Edits to a minibinder against the Mini-circle protein

The target is the Mini-circle protein from the Terrabacteria group.

Target sequence: MTQITVDEQGRPEPPAIADEPDTLLGFLNFLRATIAWKTDGLTDEQLSVSLPPSTMTLGGLLSHLAYAENFWFNSTIGRKEPIEPFLSADWEADRDYDWTSASERTGDELRALWKRSIEHSTKLIDGLLEYQPGAMEAAHGPEGRRVSLRWVLTHMIEEYARHAGHADLIRERIDGLVGE

Starting binder sequence: MRVILSQEMAKKYLFILLSPRKSEKLRALEREIAAAQTEEERRQWRMIYRIVRNPPGNGGDDAAAQ

This is the structural model for those sequences.
């Protein structure tokens, strides 16, 4: 059985030797845990701090990552409607709603939204891996924009890793916390 | 020392880490400690509990909020 070590920060590490799904999920979960670490304990005001000229904030990152989770796994792979608040959003009026709507929510609401998005992602992924032969390579999504679960897992690792770097710098500005 | 989890434990632990509040994380870990099937599993959850209670570099124990 694959064993998962926990690092000094309390994060579950990717398994060094595992099959492809466990390896990719291991990296994704490590990055999910990293974002949780970098946002942990911050007040609503601290979650609104940015590094000018960028307007990016950690609160915005939580909302954006919740949206990315829901869009790629739930909607693209799973072909399900977005969860709220993304379902009811007027995306034509605000193309950056996933980022900008963060100011409408407390830090606890943002963390809960992000956790709920991951719960939907996890149920989808687990169901595919357990019941669908060839789950990693099967094509999903709308005509002309099809992707595999392997592609989405890899893209979400890319998504999280880029934003973890942003979170590192923003968190350091807030209270001096460093480390990767 | 080093914490080593099964895949099943690591899945549970991820969702504990995602909880909004430290107090919620600690209560969930207390439930896992109480429910553990083996002494080794219980020991691993207790080690995690200590890390979550007072993480490295935190400078002190922040009171858990609801």

All structures here are computed, and every effect on binding is a prediction drawn from them, not a measurement.

1. In the starting binder, the first incumbent, strand residue L5 pairs its backbone with target I4 and rests against target V6, while loop residue R21 salt-bridges target D108. Is L5P with R21K beneficial, detrimental or neutral? Prediction: Strongly detrimental. Neither new residue holds a contact, and binder V3 and I4 also lose theirs. Proline lacks a backbone NH to donate, which probably breaks the strand pairing.

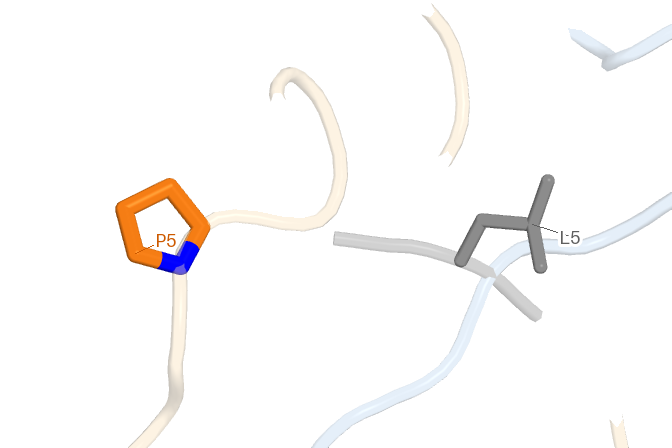
L5P, with the old binder laid onto the new pose and no target residue near enough to draw; close-ups show old side chains gray, new ones orange and target residues blue. In every panel, a dashed line is a polar contact in that particular model; the text counts only contacts that most of the models share.

2. On the binder's first helix, L14 touches target N29 and R32, and F15 lies across target K115, I118, E119 and T122. Do L14R, F15D and R21K enhance affinity over the incumbent? Prediction: No, it is comparable, and the incumbent stays. R14 keeps target N29, K21 bridges to target D108, and D15 bridges to target K115 but sits near the like-charged E119. The new charge pair may offset the lost aromatic packing.

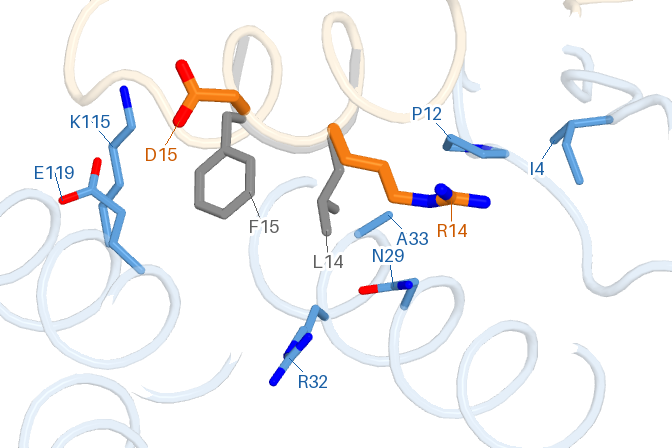
F15D and L14R, with target N29, R32, K115 and E119.

3. Binder R2 has no stable contact, F15 covers the patch around target I118, and L17 on the first helix grazes target G10, P12, A33 and A36. True or false: the R2M, F15H, L17M variant binds less tightly than the incumbent? Prediction: True, much less tightly. M2 reaches target T5 and M17 meets target G10, R11 and A33, but H15 keeps only target E119. Losing that packing without a compensating bond to target K115 may contribute.

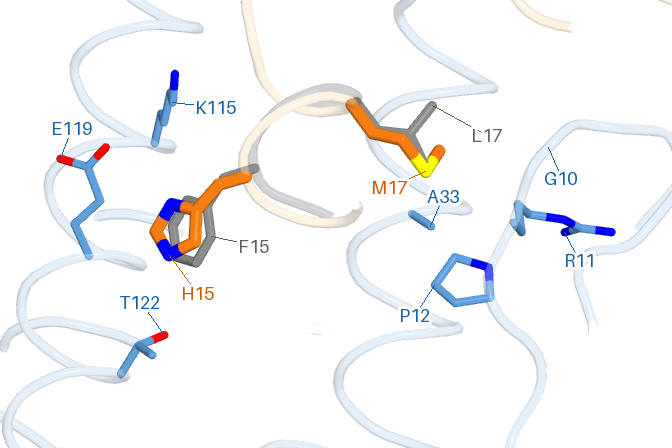
F15H and L17M, with target G10, R11, A33 and E119.

4. On the first helix, binder Q7 touches target T2 and I4 and hydrogen-bonds to target D22, while F15 spans target K115 to T122. Which label fits Q7R with F15Q: beneficial, detrimental or neutral? Prediction: Neutral, so neither edit is kept. R7 bonds to target T2 and salt-bridges D22; Q15 bonds to target K115 and touches E119. Polar contacts again appear able to stand in for the ring.

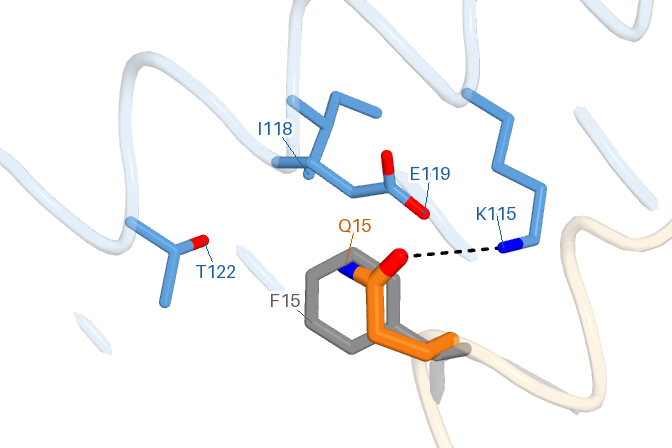
F15Q, with target K115, I118, E119 and T122.

5. Binder L5 pairs with the target strand, L14 contacts target N29 and R32, and R21 bridges to target D108. Does the L5S, L14Y, R21F variant show enhanced affinity? Prediction: No, greatly diminished. The binder cannot be placed reliably, so its contacts offer no explanation. Shrinking a hydrophobic strand residue, enlarging a helix residue and removing a charge could each matter.

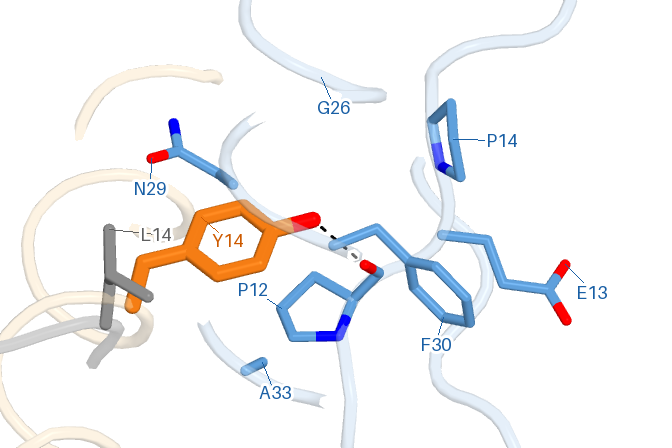
L14Y, with target P12, N29, F30 and A33.

6. Binder L5 rests on target V6, L14 on target N29 and R32, and L17 lightly near target A33. True or false: L5M, L14F and L17N together loosen binding? Prediction: True, by a wide margin. Again no dependable arrangement emerges. Both this variant and the previous one replace L5 and put a ring at position 14, so either change could be responsible.

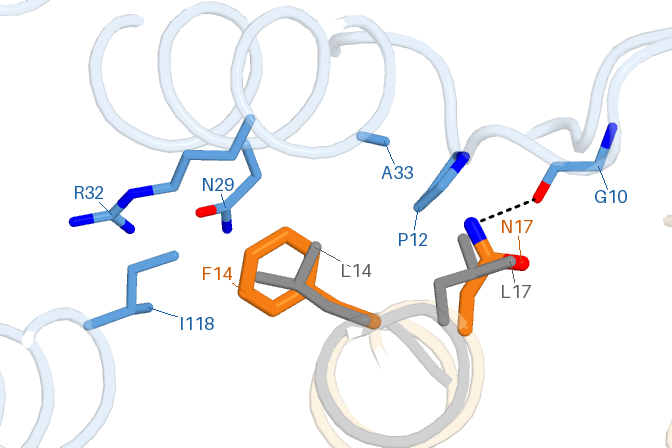
L14F and L17N, with target P12, N29, R32 and A33.

7. On the first helix, binder K11 salt-bridges target D126, and Y13 contacts target V6, G10 and P12, bonding to the G10 backbone. Binder loop residue P56 touches target E8. Are K11Y, Y13F and P56N together beneficial, detrimental or neutral? Prediction: Strongly detrimental. Y11 leans on target T122, F13 keeps its packing without the hydrogen bond, and N56 disengages. The lost polar interactions are a plausible cause.

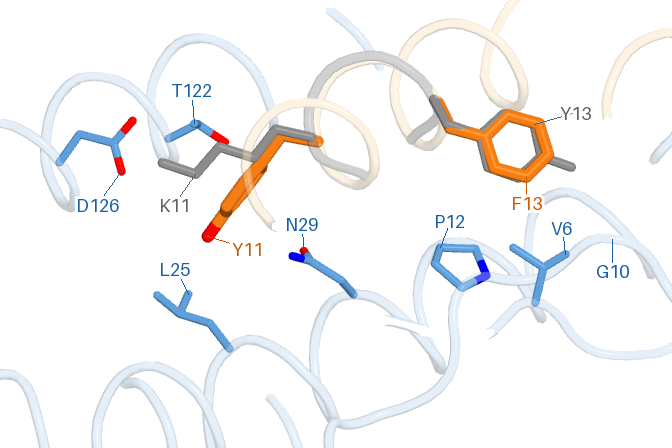
Y13F and K11Y, with target V6, G10, P12, T122 and D126.

8. Binder L5 pairs with target I4, Q7 bonds to target D22, and L18 on the first helix nestles against target W114, K115 and I118. Do L5Y, Q7I and L18F enhance affinity? Prediction: No, it is diminished. F18 adds target R32, but I7 touches target D22 without bonding, and Y5 only brushes target Q3. Binder V3 also leaves target V6, suggesting that disrupted strand pairing outweighs the added packing.

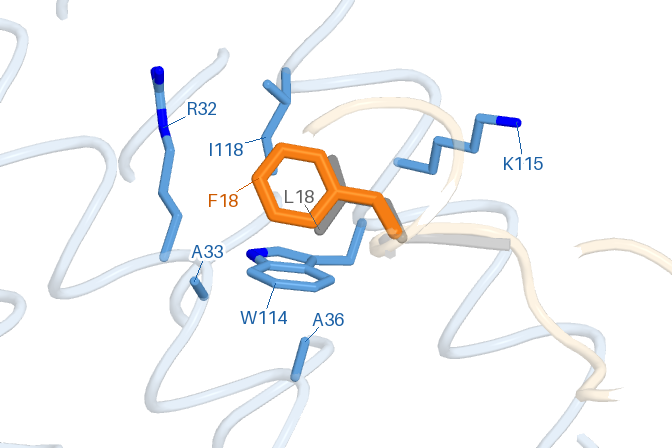
L18F, with target R32, W114, K115 and I118.

9. Binder L5 holds the target strand, Q7 bonds to target D22, and K25 on the second helix salt-bridges target D40. True or false: the L5S, Q7R, K25H variant binds less tightly? Prediction: True, it binds less tightly. R7 bridges to target D22, H25 loses its partner, and S5 skims target M1 and T2. Binder R2 replaces V3 opposite target V6, so serine may be too small to keep the strand in register.

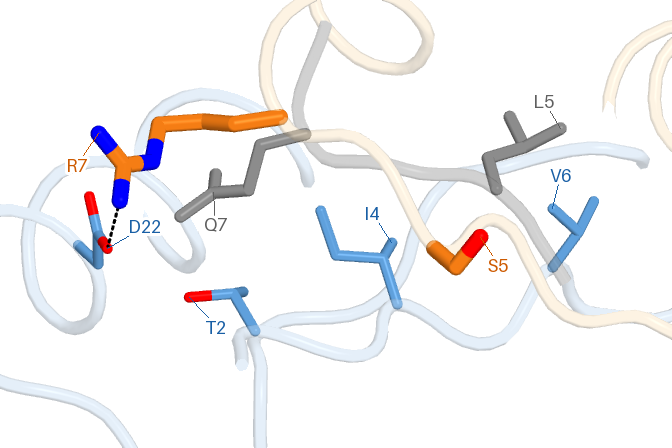
Q7R and L5S, with target T2, I4, V6 and D22.

10. Binder L14 sits against target N29 and R32, while L17 grazes target G10, P12, A33 and A36. Is L14N with L17M beneficial, detrimental or neutral? Prediction: Strongly detrimental. N14 keeps only target N29, M17 makes little contact, and binder P20 leaves target D108. These modest changes do not fully explain so large a drop, though asparagine's poor fit in helices may contribute.

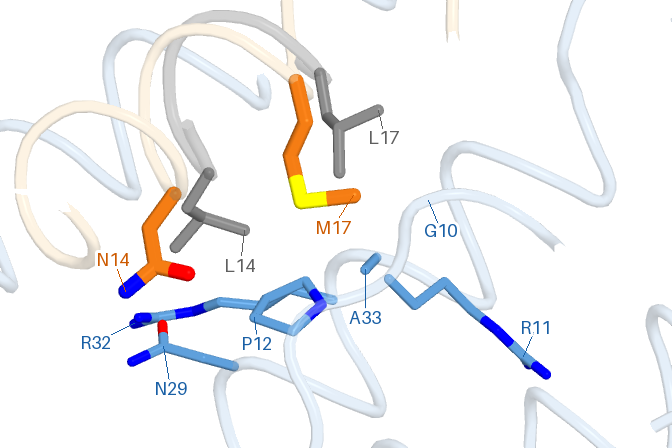
L17M and L14N, with target G10, N29, R32 and A33.

11. Binder Y13 contacts target V6, G10 and P12, K25 bridges to target D40, and N54 on the third helix has no lasting contact. Do Y13W, K25R and N54R enhance affinity? Prediction: Yes, and this variant becomes the incumbent. W13 bonds to the target G10 backbone, R25 keeps the bridge despite nearby target R111, and R54 stays free. Binder F15 gains a backbone hydrogen bond to target K115, and L17 settles on target A33. Tryptophan may seat the helix better while retaining a donor, but no edit is tested alone.

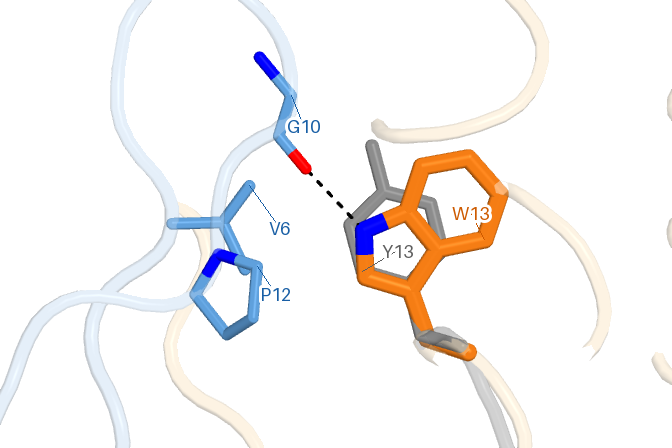
Y13W, with target V6, G10 and P12.

12. On the binder strand, L5 pairs with target I4 and S6 brushes target T2 and I4; loop residue P55 has no regular partner. True or false: the L5I, S6P, P55W variant binds less tightly than the incumbent? Prediction: False; it binds more tightly and takes over. I5 keeps the pairing and packs against both target I4 and V6, P6 grazes target T2, and W55 meets target Q9. Binder Q7 gains backbone pairing with target T2, although binder K11 loses its salt bridge. Beta-branched isoleucine and rigid proline may together steady the strand and its turn into the helix.

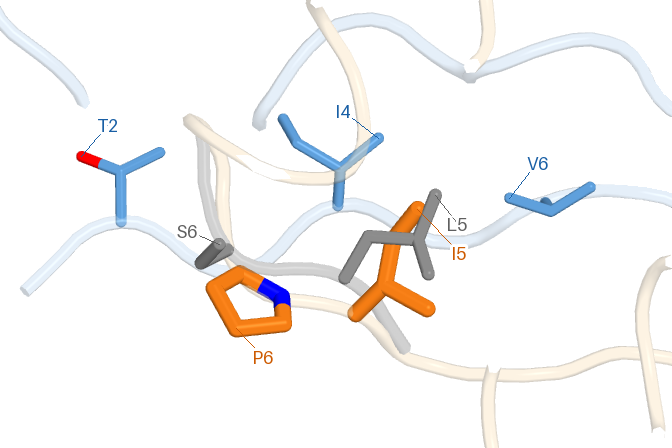
L5I and S6P, with target T2, I4 and V6.

13. Binder I4 touches target Q3, L18 lies against target W114, K115 and I118, and R21 bridges to target D108. How do I4N, L18R and R21A rate together: beneficial, detrimental or neutral? Prediction: Strongly detrimental. N4 bonds to target T5 and R18 keeps the same neighbours, but A21 loses contact and binder F15 leaves target I118 and T122. Placing a charge on a largely hydrophobic patch beside target K115 is probably costly, as may be abandoning D108.

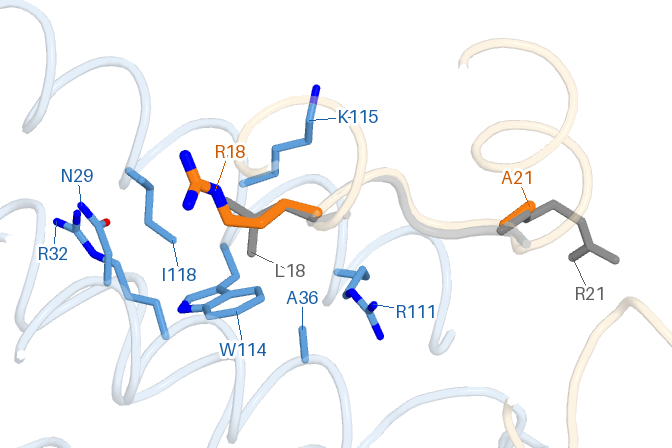
L18R and R21A, with target R111, W114, K115 and I118.

14. Binder I4 contacts target Q3, binder I5 packs against target I4 and V6, and R54 has no steady partner. Do I4T, I5L and R54A enhance affinity? Prediction: No, it is diminished. T4 keeps target Q3 and A54 stays free, while L5 retains the backbone pairing but loses its packing against target I4. This fits a preference for isoleucine at position 5, though the other edits may share the cost.

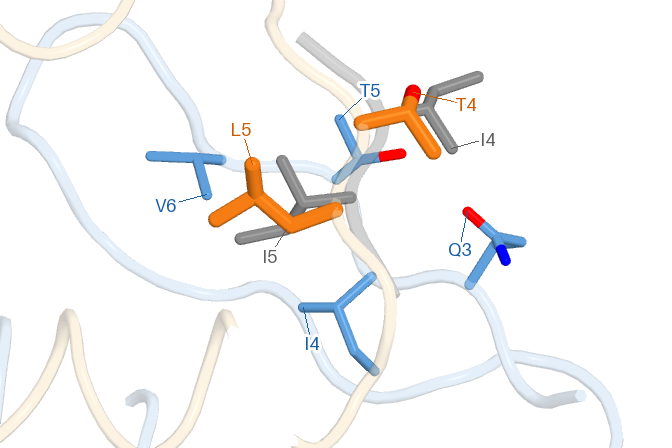
I5L and I4T, with target Q3, I4, T5 and V6.

15. Binder I5 grips the target strand, while loop residues S19 and R21 bond to target K115 and D108, respectively. True or false: I5Q, S19T and R21T together weaken binding? Prediction: True, greatly. T19 keeps its hydrogen bond, but T21 scarcely reaches target D108, Q5 loses contact, and binder V3 unpairs from target V6. A polar side chain at position 5 seems unable to anchor the strand.

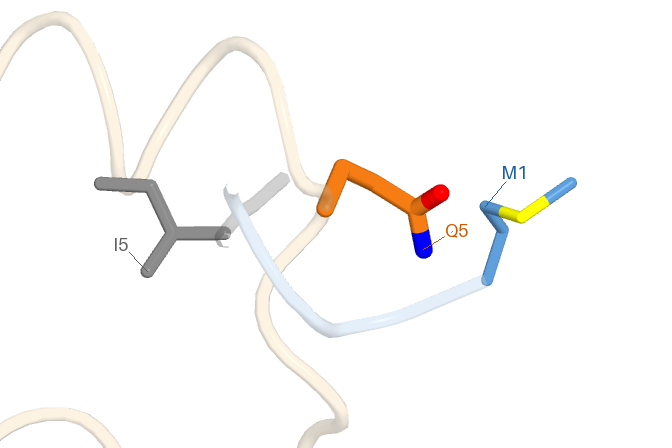
I5Q, with the old binder laid onto the new pose and target M1 drawn.

16. In the binder's loops, R21 salt-bridges target D108 and W55 rests on target Q9. Is R21N with W55T beneficial, detrimental or neutral? Prediction: Beneficial, and both edits join the incumbent. N21 hydrogen-bonds to target D108, and T55 just brushes target D40. Binder L17 and S19 gain backbone hydrogen bonds to target R111, and binder N58 meets target G41. The smaller side chains may let both loops settle closer.

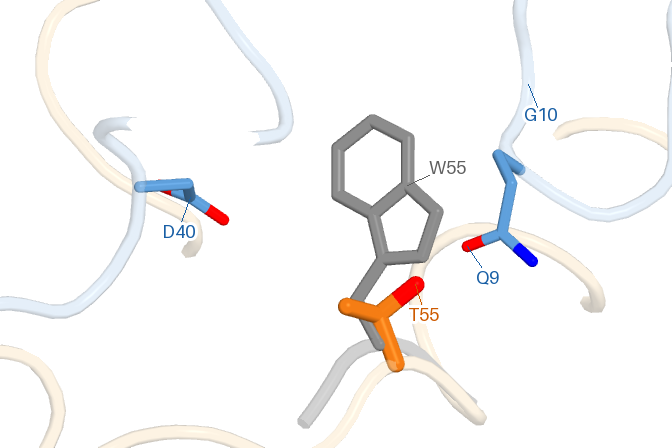
W55T, with target Q9, G10 and D40.

17. Binder V3 pairs with target V6, F15 covers target K115, I118, E119 and T122, and L17 touches target A33 and bonds to R111. Do V3I, F15Y and L17F enhance affinity? Prediction: No, it is diminished. I3 keeps the pairing, but Y15 leaves target I118 and T122. F17 spreads over target G10, R11, A33 and A36, while it and binder S19 lose their bonds to target R111. The bulkier side chains may displace the end of the helix.

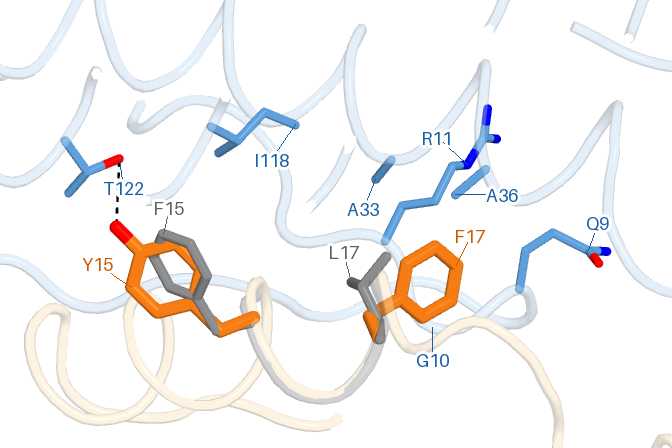
L17F and F15Y, with target G10, R11, A33, A36, I118 and T122.

The best design overall is variant 16, predicted to bind far better than the start. It carries L5I, S6P, Y13W, R21N, K25R, N54R and P55T.

Final binder sequence: MRVIIPQEMAKKWLFILLSPNKSERLRALEREIAAAQTEEERRQWRMIYRIVRRTPGNGGDDAAAQ

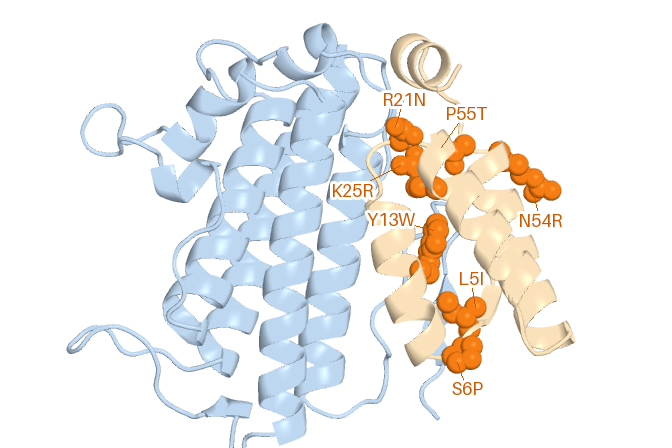
The final complex, with the target pale blue, the binder pale orange and side chains that differ from the start as orange spheres.

What does this target want from a binder? The predictions favor a short strand in which binder V3 and I5 pair with target V6 and I4. Position 5 does best with a branched hydrophobic side chain, isoleucine ahead of leucine. Along the first helix, they favor an aromatic hydrogen-bond donor at 13 for target G10, and leucines at 14, 17 and 18, facing target N29, A33 and the W114 and I118 patch. Position 15 suits phenylalanine, although aspartate or glutamine bonding to target K115 appears tolerated. Beyond that helix, they favor a polar partner for target D108 at 21, such as asparagine, a positive charge at 25 for target D40, and backbone hydrogen bonds to target R111.

The predictions disfavor variants with proline, polar residues, methionine or tyrosine at 5, no donor at 13, a ring or asparagine at 14, or a replacement for L17 or L18. Because the edits always come in groups, each of these preferences remains an inference.